Engineer: The surface our nanobody covers is a mostly helical patch of Mini-ribonuclease 3 from a Clostridiales bacterium.

The target sequence is: MSCKASAPALAYLGDAVITLFARRFLLSLGIENPAVCSEESLLFVTATAQSAAYENIKDTLTQKEADIYRLGRNAKLTTPKSSTPLEYHRATGFEAIFGYLDSIGDTARAKELFSLAYSGVMEYIRTRHMVSYEINEAL

The starting binder is: EVQLVESGGGQVETGGSLRLSCQASGSTSSIFLTAWFRQRPGKEREFVATIYLFGSVTTYGSSVKGRFTISRDNAKSTVYLQMNSLKPEDTAVYYCYALRPSGGSWGQGTQVTVSS

Structure prediction before any mutation:
Amino acid sequence: MSCKASAPALAYLGDAVITLFARRFLLSLGIENPAVCSEESLLFVTATAQSAAYENIKDTLTQKEADIYRLGRNAKLTTPKSSTPLEYHRATGFEAIFGYLDSIGDTARAKELFSLAYSGVMEYIRTRHMVSYEINEAL
Amino acid sequence: EVQLVESGGGQVETGGSLRLSCQASGSTSSIFLTAWFRQRPGKEREFVATIYLFGSVTTYGSSVKGRFTISRDNAKSTVYLQMNSLKPEDTAVYYCYALRPSGGSWGQGTQVTVSS
Repeated sequence: MSCKASAPALAYLGDAVITLFARRFLLSLGIENPAVCSEESLLFVTATAQSAAYENIKDTLTQKEADIYRLGRNAKLTTPKSSTPLEYHRATGFEAIFGYLDSIGDTARAKELFSLAYSGVMEYIRTRHMVSYEINEAL
Repeated sequence: EVQLVESGGGQVETGGSLRLSCQASGSTSSIFLTAWFRQRPGKEREFVATIYLFGSVTTYGSSVKGRFTISRDNAKSTVYLQMNSLKPEDTAVYYCYALRPSGGSWGQGTQVTVSS
């Protein structure tokens, strides 16, 4: 994948990368019901969720990653009715970072940023599903 | 930081109803979801219900589905748990939980006791 792709194209790719990571995470917890997976994925893939996830990583970005974010955020796009213009633009910038990292093969950095951006969400999902069923060992 | 205050707990007979309230204060504008958990005597804390603040999606634990309803009052920053057809096994401390990008916050809990 060439890193010459436009910021909107990188966001399109980044959407798939984030979705893949989210689904892998959910499967790692044993969450196999498709309806449950679909509900839980909203914490990763909606514009509102992604705008908020960006806040967790904005100060840890490299200069290049920050530039990619800005290009994606500033792209002229039609905002979906289900989100605010700001949330949608921030989500586009956020997704573009992941598309960029995937396009250059930097999977380790993409996973690192995913983990930082969604750490609270992942801990909530883990608490909801694993602690109730699996972690209650005698102490 | 977010502070959560639960109210509405108490004693009720089997088959009765209660409505729990969770009022959020502080940095509430970034809350993604609010959830109820409960801790029955001698048991670990377990999931009861969640309301997602984007998309208005709700989910329920299997033991309460059809009997409990979670809802939100946007104007009051308050989430409710309507508990109907209560059973003795619903006796627990009920905790409110709110998730923000920075992490989750728990309330102090409210006791619900269902007598036979």

Analyst: All structures and outcomes here are computed, and none has been checked by experiment. Numbering runs sequentially along each chain, without an antibody scheme.

Engineer: The first step makes Y52F and V57M in the binder's CDR2. Y52 rests on target L43 and hydrogen-bonds to target R128, while V57 grazes target L42. What happens?

Analyst: Predicted binding is weaker, so the starting design remains the baseline, our best so far. No reliable pose emerges. Losing the tyrosine's bonding hydroxyl may matter, but the two mutations aren't separated.

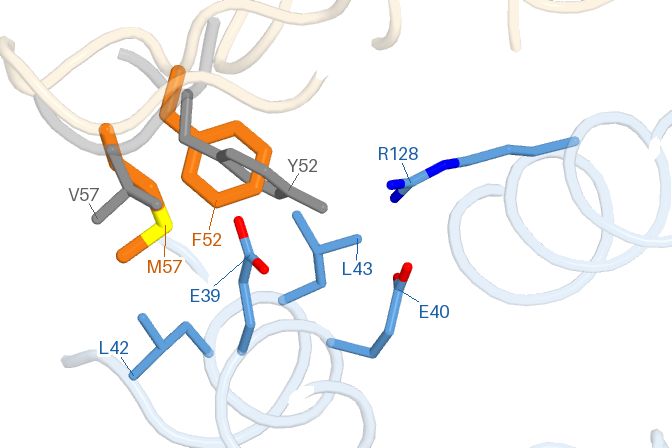
Y52F and V57M near target E39, L42, L43 and R128, with old side chains gray, new ones orange and target residues blue. The close-ups each come from a single predicted structure, whose polar contacts are dashed; only those that persist from model to model count as bonds in the text.

Engineer: What about F32I and L33Y in CDR1, with F54S in CDR2? F32 contacts target A49, L33 target L43 and Y124, and F54 target L42, T46 and T48.

Analyst: This is expected to be a far weaker binder, and its placement is uncertain. Disturbing three hydrophobic contacts together probably costs too much packing.

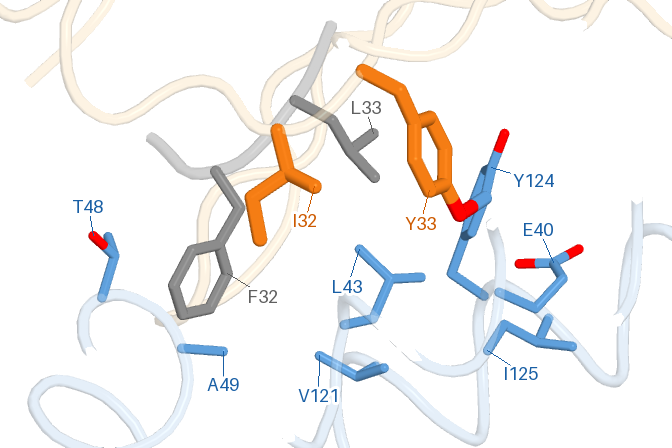
L33Y and F32I near target L43, T48, A49 and Y124.

Engineer: Next come T50V in CDR2, and S102L and G103S in CDR3. T50 hydrogen-bonds to target Y124, S102 brushes target N56, and G103 has no consistent partner.

Analyst: Predicted binding is much stronger, and all three enter the baseline. V50 lightly touches target E39, Y124 and R128, and S103 grazes target G120. L102 lies against target N56 and bonds to it through the backbone. Binder Y52 and T59 gain hydrogen bonds to target E39, while T59 loses its bond to target R128. This rearranged network may help, though no single mutation can take the credit.

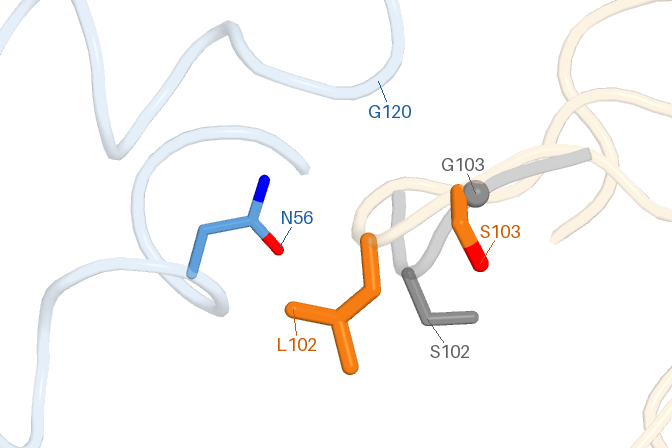
S102L and G103S beside target N56 and G120.

Engineer: And T59Y in CDR2? The threonine now sits against target E39 and hydrogen-bonds to it.

Analyst: Predicted binding is reduced. Y59 still touches target E39, but both it and binder Y52 lack hydrogen bonds to that carboxylate. The ring likely carries its hydroxyl too far out, and a new contact between binder F32 and target T48 doesn't compensate.

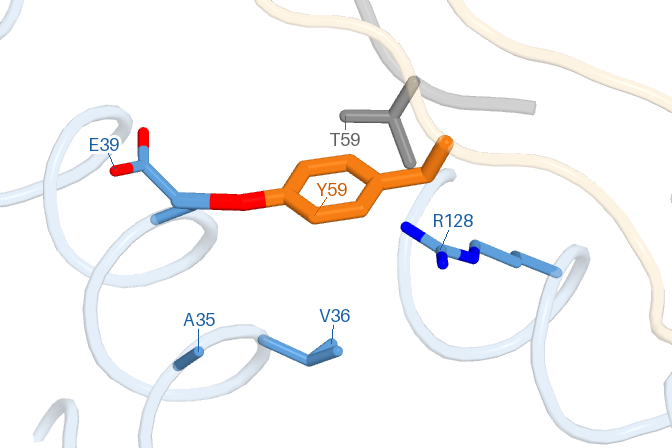
T59Y near target A35, V36, E39 and R128.

Engineer: Suppose we pair V50Y with F54I. V50 skims target E39, Y124 and R128, and F54 leans on target T48.

Analyst: The pair is predicted to destabilize the complex greatly, leaving no dependable pose. Tyrosine may crowd position 50, or isoleucine may be a poor substitute for the flat ring at 54.

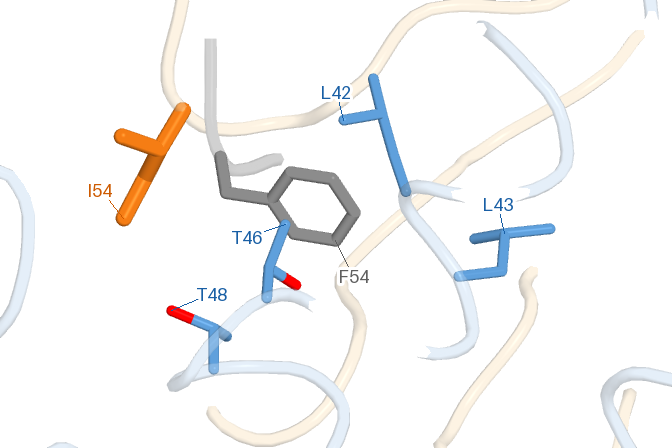
F54I, laid onto the baseline pose, near target L42, L43, T46 and T48.

Engineer: How do L33A and the CDR3 mutation Y97H fare? Both original residues contact target Y124, and L33 also meets target L43.

Analyst: Predicted binding is far weaker. The binder adopts a different pose, with A33 making no lasting contact and H97 hydrogen-bonding to target E87. Packing around target Y124 probably helps anchor the original arrangement.

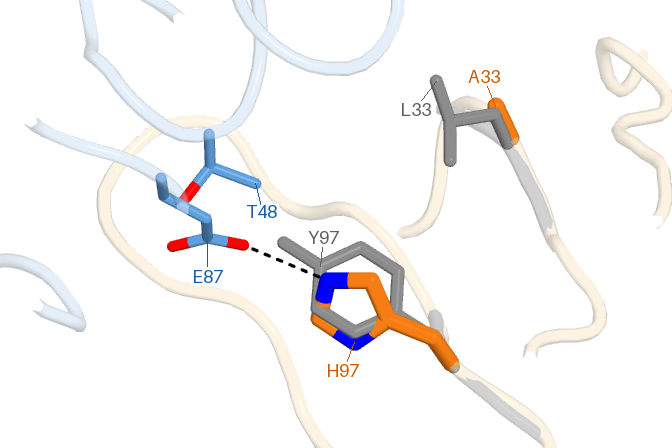
Y97H and L33A with target T48 and E87, the old binder laid onto the variant's pose.

Engineer: Now F32L, with G55N in CDR2. In this baseline F32 rests on target A52 and V121, and G55 makes no regular contact.

Analyst: The variant is predicted to bind more tightly, so both carry forward. L32 only grazes target T48, and N55 target L42. Such light contacts don't explain the gain.

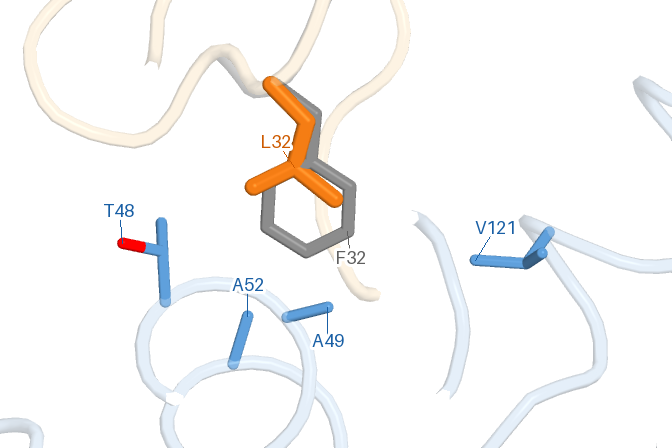
F32L near target T48, A49, A52 and V121.

Engineer: This step combines L33W, Y52I and T59D. L33 sits against target L43 and Y124. Y52 and T59 both touch and hydrogen-bond to target E39, and Y52 also contacts target L43.

Analyst: A much weaker binder is expected, with no clear placement. Tryptophan may be too bulky, isoleucine cannot supply the tyrosine's hydrogen bond, and aspartate probably repels target E39. Any of these could contribute.

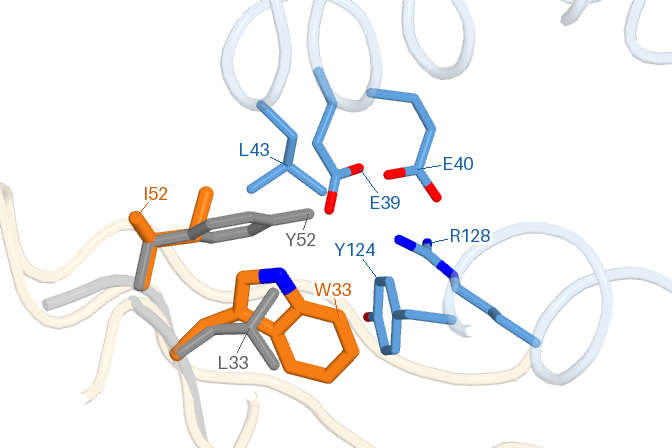
L33W and Y52I, laid onto the baseline pose, near target E39, L43, Y124 and R128.

Engineer: What does P101G do in CDR3? The proline contacts target A52, and its backbone hydrogen-bonds to target N56.

Analyst: Predicted binding is improved, and G101 joins the baseline. It only brushes target N56 and G120, but binder G104 gains a backbone hydrogen bond to target E123. Trading rigid proline for flexible glycine plausibly lets the loop settle along that helix.

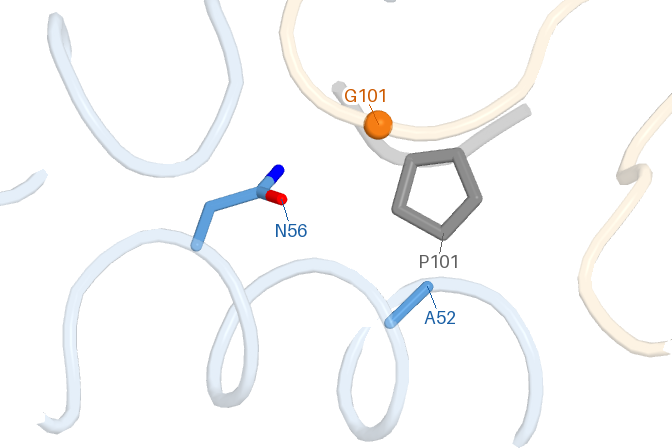
P101G beside target A52 and N56.

Engineer: And L33F alone, where leucine lies against target L43 and Y124?

Analyst: It is predicted to bind more weakly. Phenylalanine keeps both partners, so the contacts offer no explanation. Perhaps its rigid ring fits less comfortably than leucine.

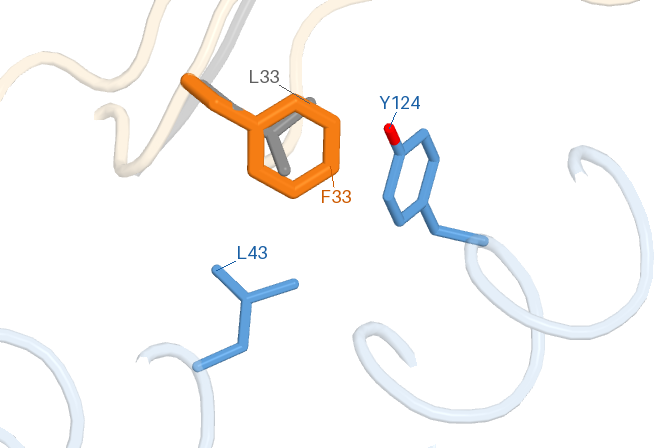
L33F beside target L43 and Y124.

Engineer: Consider L32I with V50L. L32 now rests on target T48 and A49, while V50 skims target E39, Y124 and R128.

Analyst: Predicted binding is sharply reduced, and the pose is unresolved. Branching nearer the backbone at 32 or extra bulk at 50 could be responsible, even though both positions stay hydrophobic.

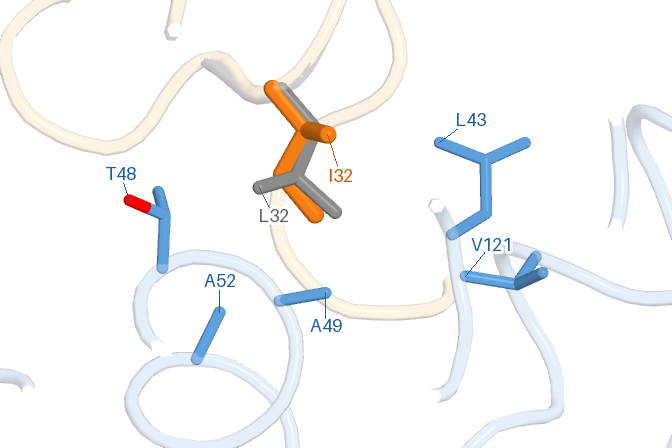
L32I, laid onto the baseline pose, near target T48, A49, A52 and V121.

Engineer: What if L102S restores the serine? L102 contacts target N56, and its backbone hydrogen-bonds to target S119 and the backbone of target G120.

Analyst: Predicted binding is essentially unchanged, and the baseline keeps leucine. S102 just brushes those three residues. Binder G101 gains a backbone bond to target N56 as binder G104 loses its bond to target E123, possibly an even trade. This hints that the earlier triple mutation owes its gain more to V50 or S103, although the loop has since changed.

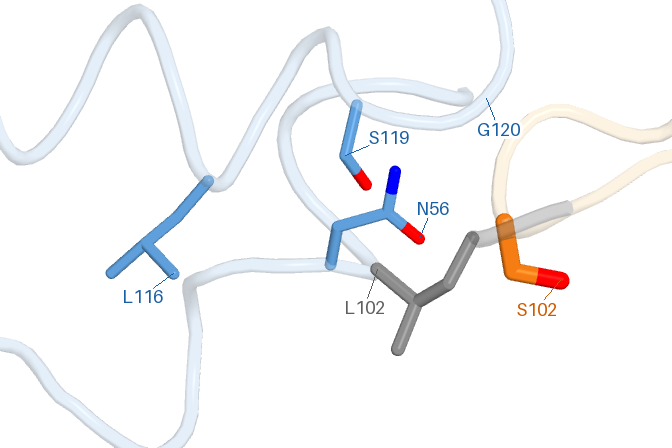
L102S near target N56, L116, S119 and G120.

Engineer: Next, Y52F with F54S. Y52 hydrogen-bonds to target E39 and R128 and lies against E39 and L43. F54 covers target L42, L43, T46 and T48.

Analyst: Together they are predicted to destabilize the complex. F52 retains only target L43, S54 only target T48, and binder F37 loses contact with target Y124. Both the missing hydroxyl and the missing ring are plausible causes.

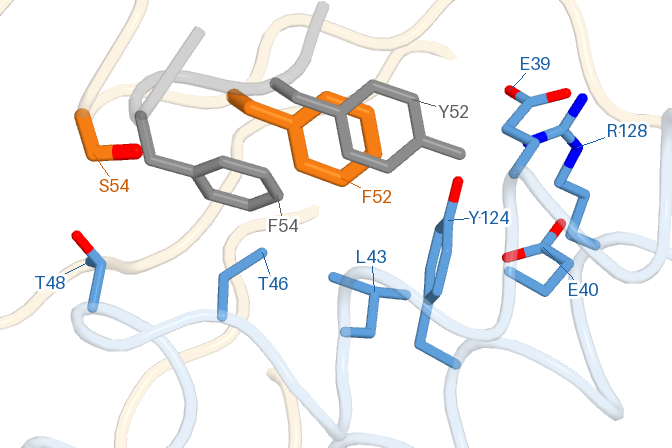
Y52F and F54S near target E39, L43, T48 and R128.

Engineer: How about L33D, replacing the leucine that contacts target L43 and Y124?

Analyst: Predicted binding is far weaker, with no trustworthy pose. Burying a charge against those largely nonpolar side chains would likely strip away its water with little in return.

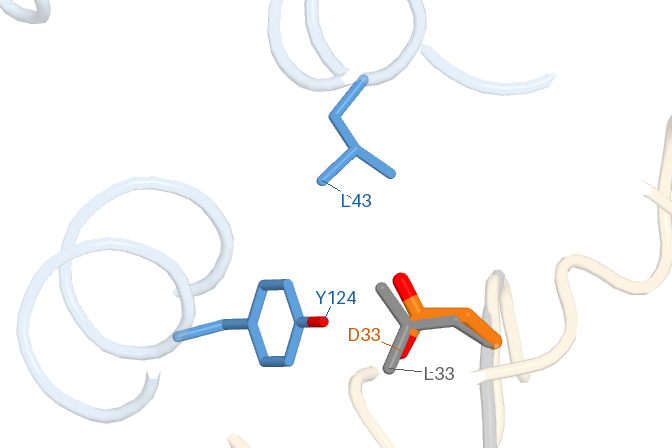
L33D, laid onto the baseline pose, beside target L43 and Y124.

Engineer: And L99W in CDR3? That leucine nestles against target G120 and V121.

Analyst: The variant is predicted to bind much more weakly and cannot be placed reliably. The target's glycine lets the binder approach the helix closely, probably leaving too little room for tryptophan.

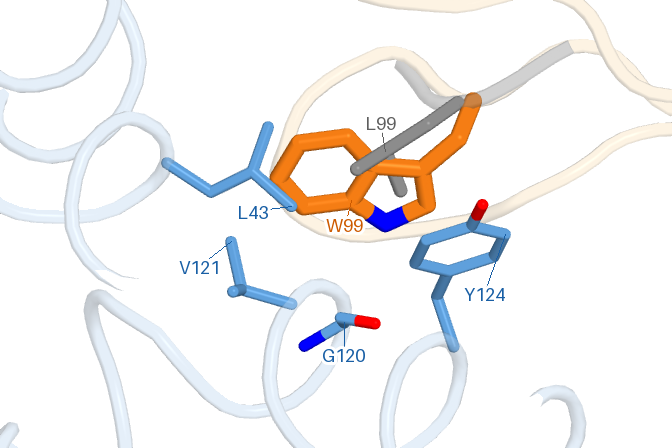
L99W near target L43, G120, V121 and Y124.

Engineer: Take L32P with L102T. L32 touches target T48 and A49, while L102 meets target N56 and makes backbone bonds to target S119 and G120.

Analyst: This is expected to be a weaker binder. P32 has no stable contact, whereas T102 keeps the leucine's interactions and binder G101 gains a backbone bond to target N56. Since position 102 also tolerates serine, proline is the likelier cause.

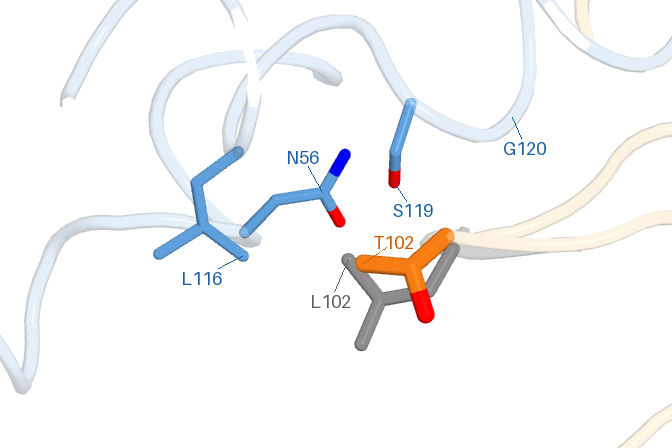
L102T near target N56, L116, S119 and G120.

Engineer: Which design comes out best overall?

Analyst: The one carrying F32L, T50V, G55N, P101G, S102L and G103S. Its predicted binding is far stronger than the starting design's, and its interface is modelled with confidence.

Its sequence is: EVQLVESGGGQVETGGSLRLSCQASGSTSSILLTAWFRQRPGKEREFVAVIYLFNSVTTYGSSVKGRFTISRDNAKSTVYLQMNSLKPEDTAVYYCYALRGLSGSWGQGTQVTVSS

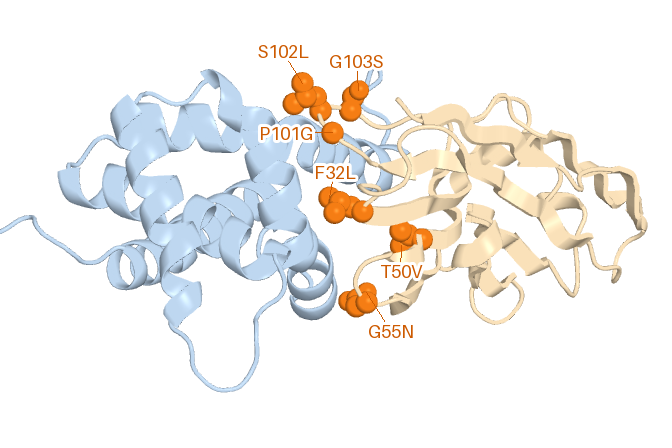
The whole final complex, target pale blue and binder pale orange, with side chains that differ from the start as orange spheres.

Engineer: So what does this target want from a binder?

Analyst: The predictions favor closely fitted hydrophobic side chains: binder L33 on target L43 and Y124, L99 on target G120 and V121, L32 on target T48 and A49, and the F54 ring across target L42, L43, T46 and T48. Binder Y97 and the framework aromatics F37, F47 and W106 cover target Y124, T127 and R128, though those framework positions are never varied.

They also favor hydroxyls at binder Y52 and T59 for target E39, with Y52 reaching target R128 too. In CDR3 they favor glycine at 101 and backbone bonds to target S119, G120 and E123, with the side chain at 102 mattering less.

Single mutations argue against aspartate or phenylalanine at binder position 33, tyrosine at 59 and tryptophan at 99. Combined mutations suggest, less firmly, avoiding proline or isoleucine at 32, residues larger than valine at 50, and loss of the hydroxyl at 52 or the ring at 54.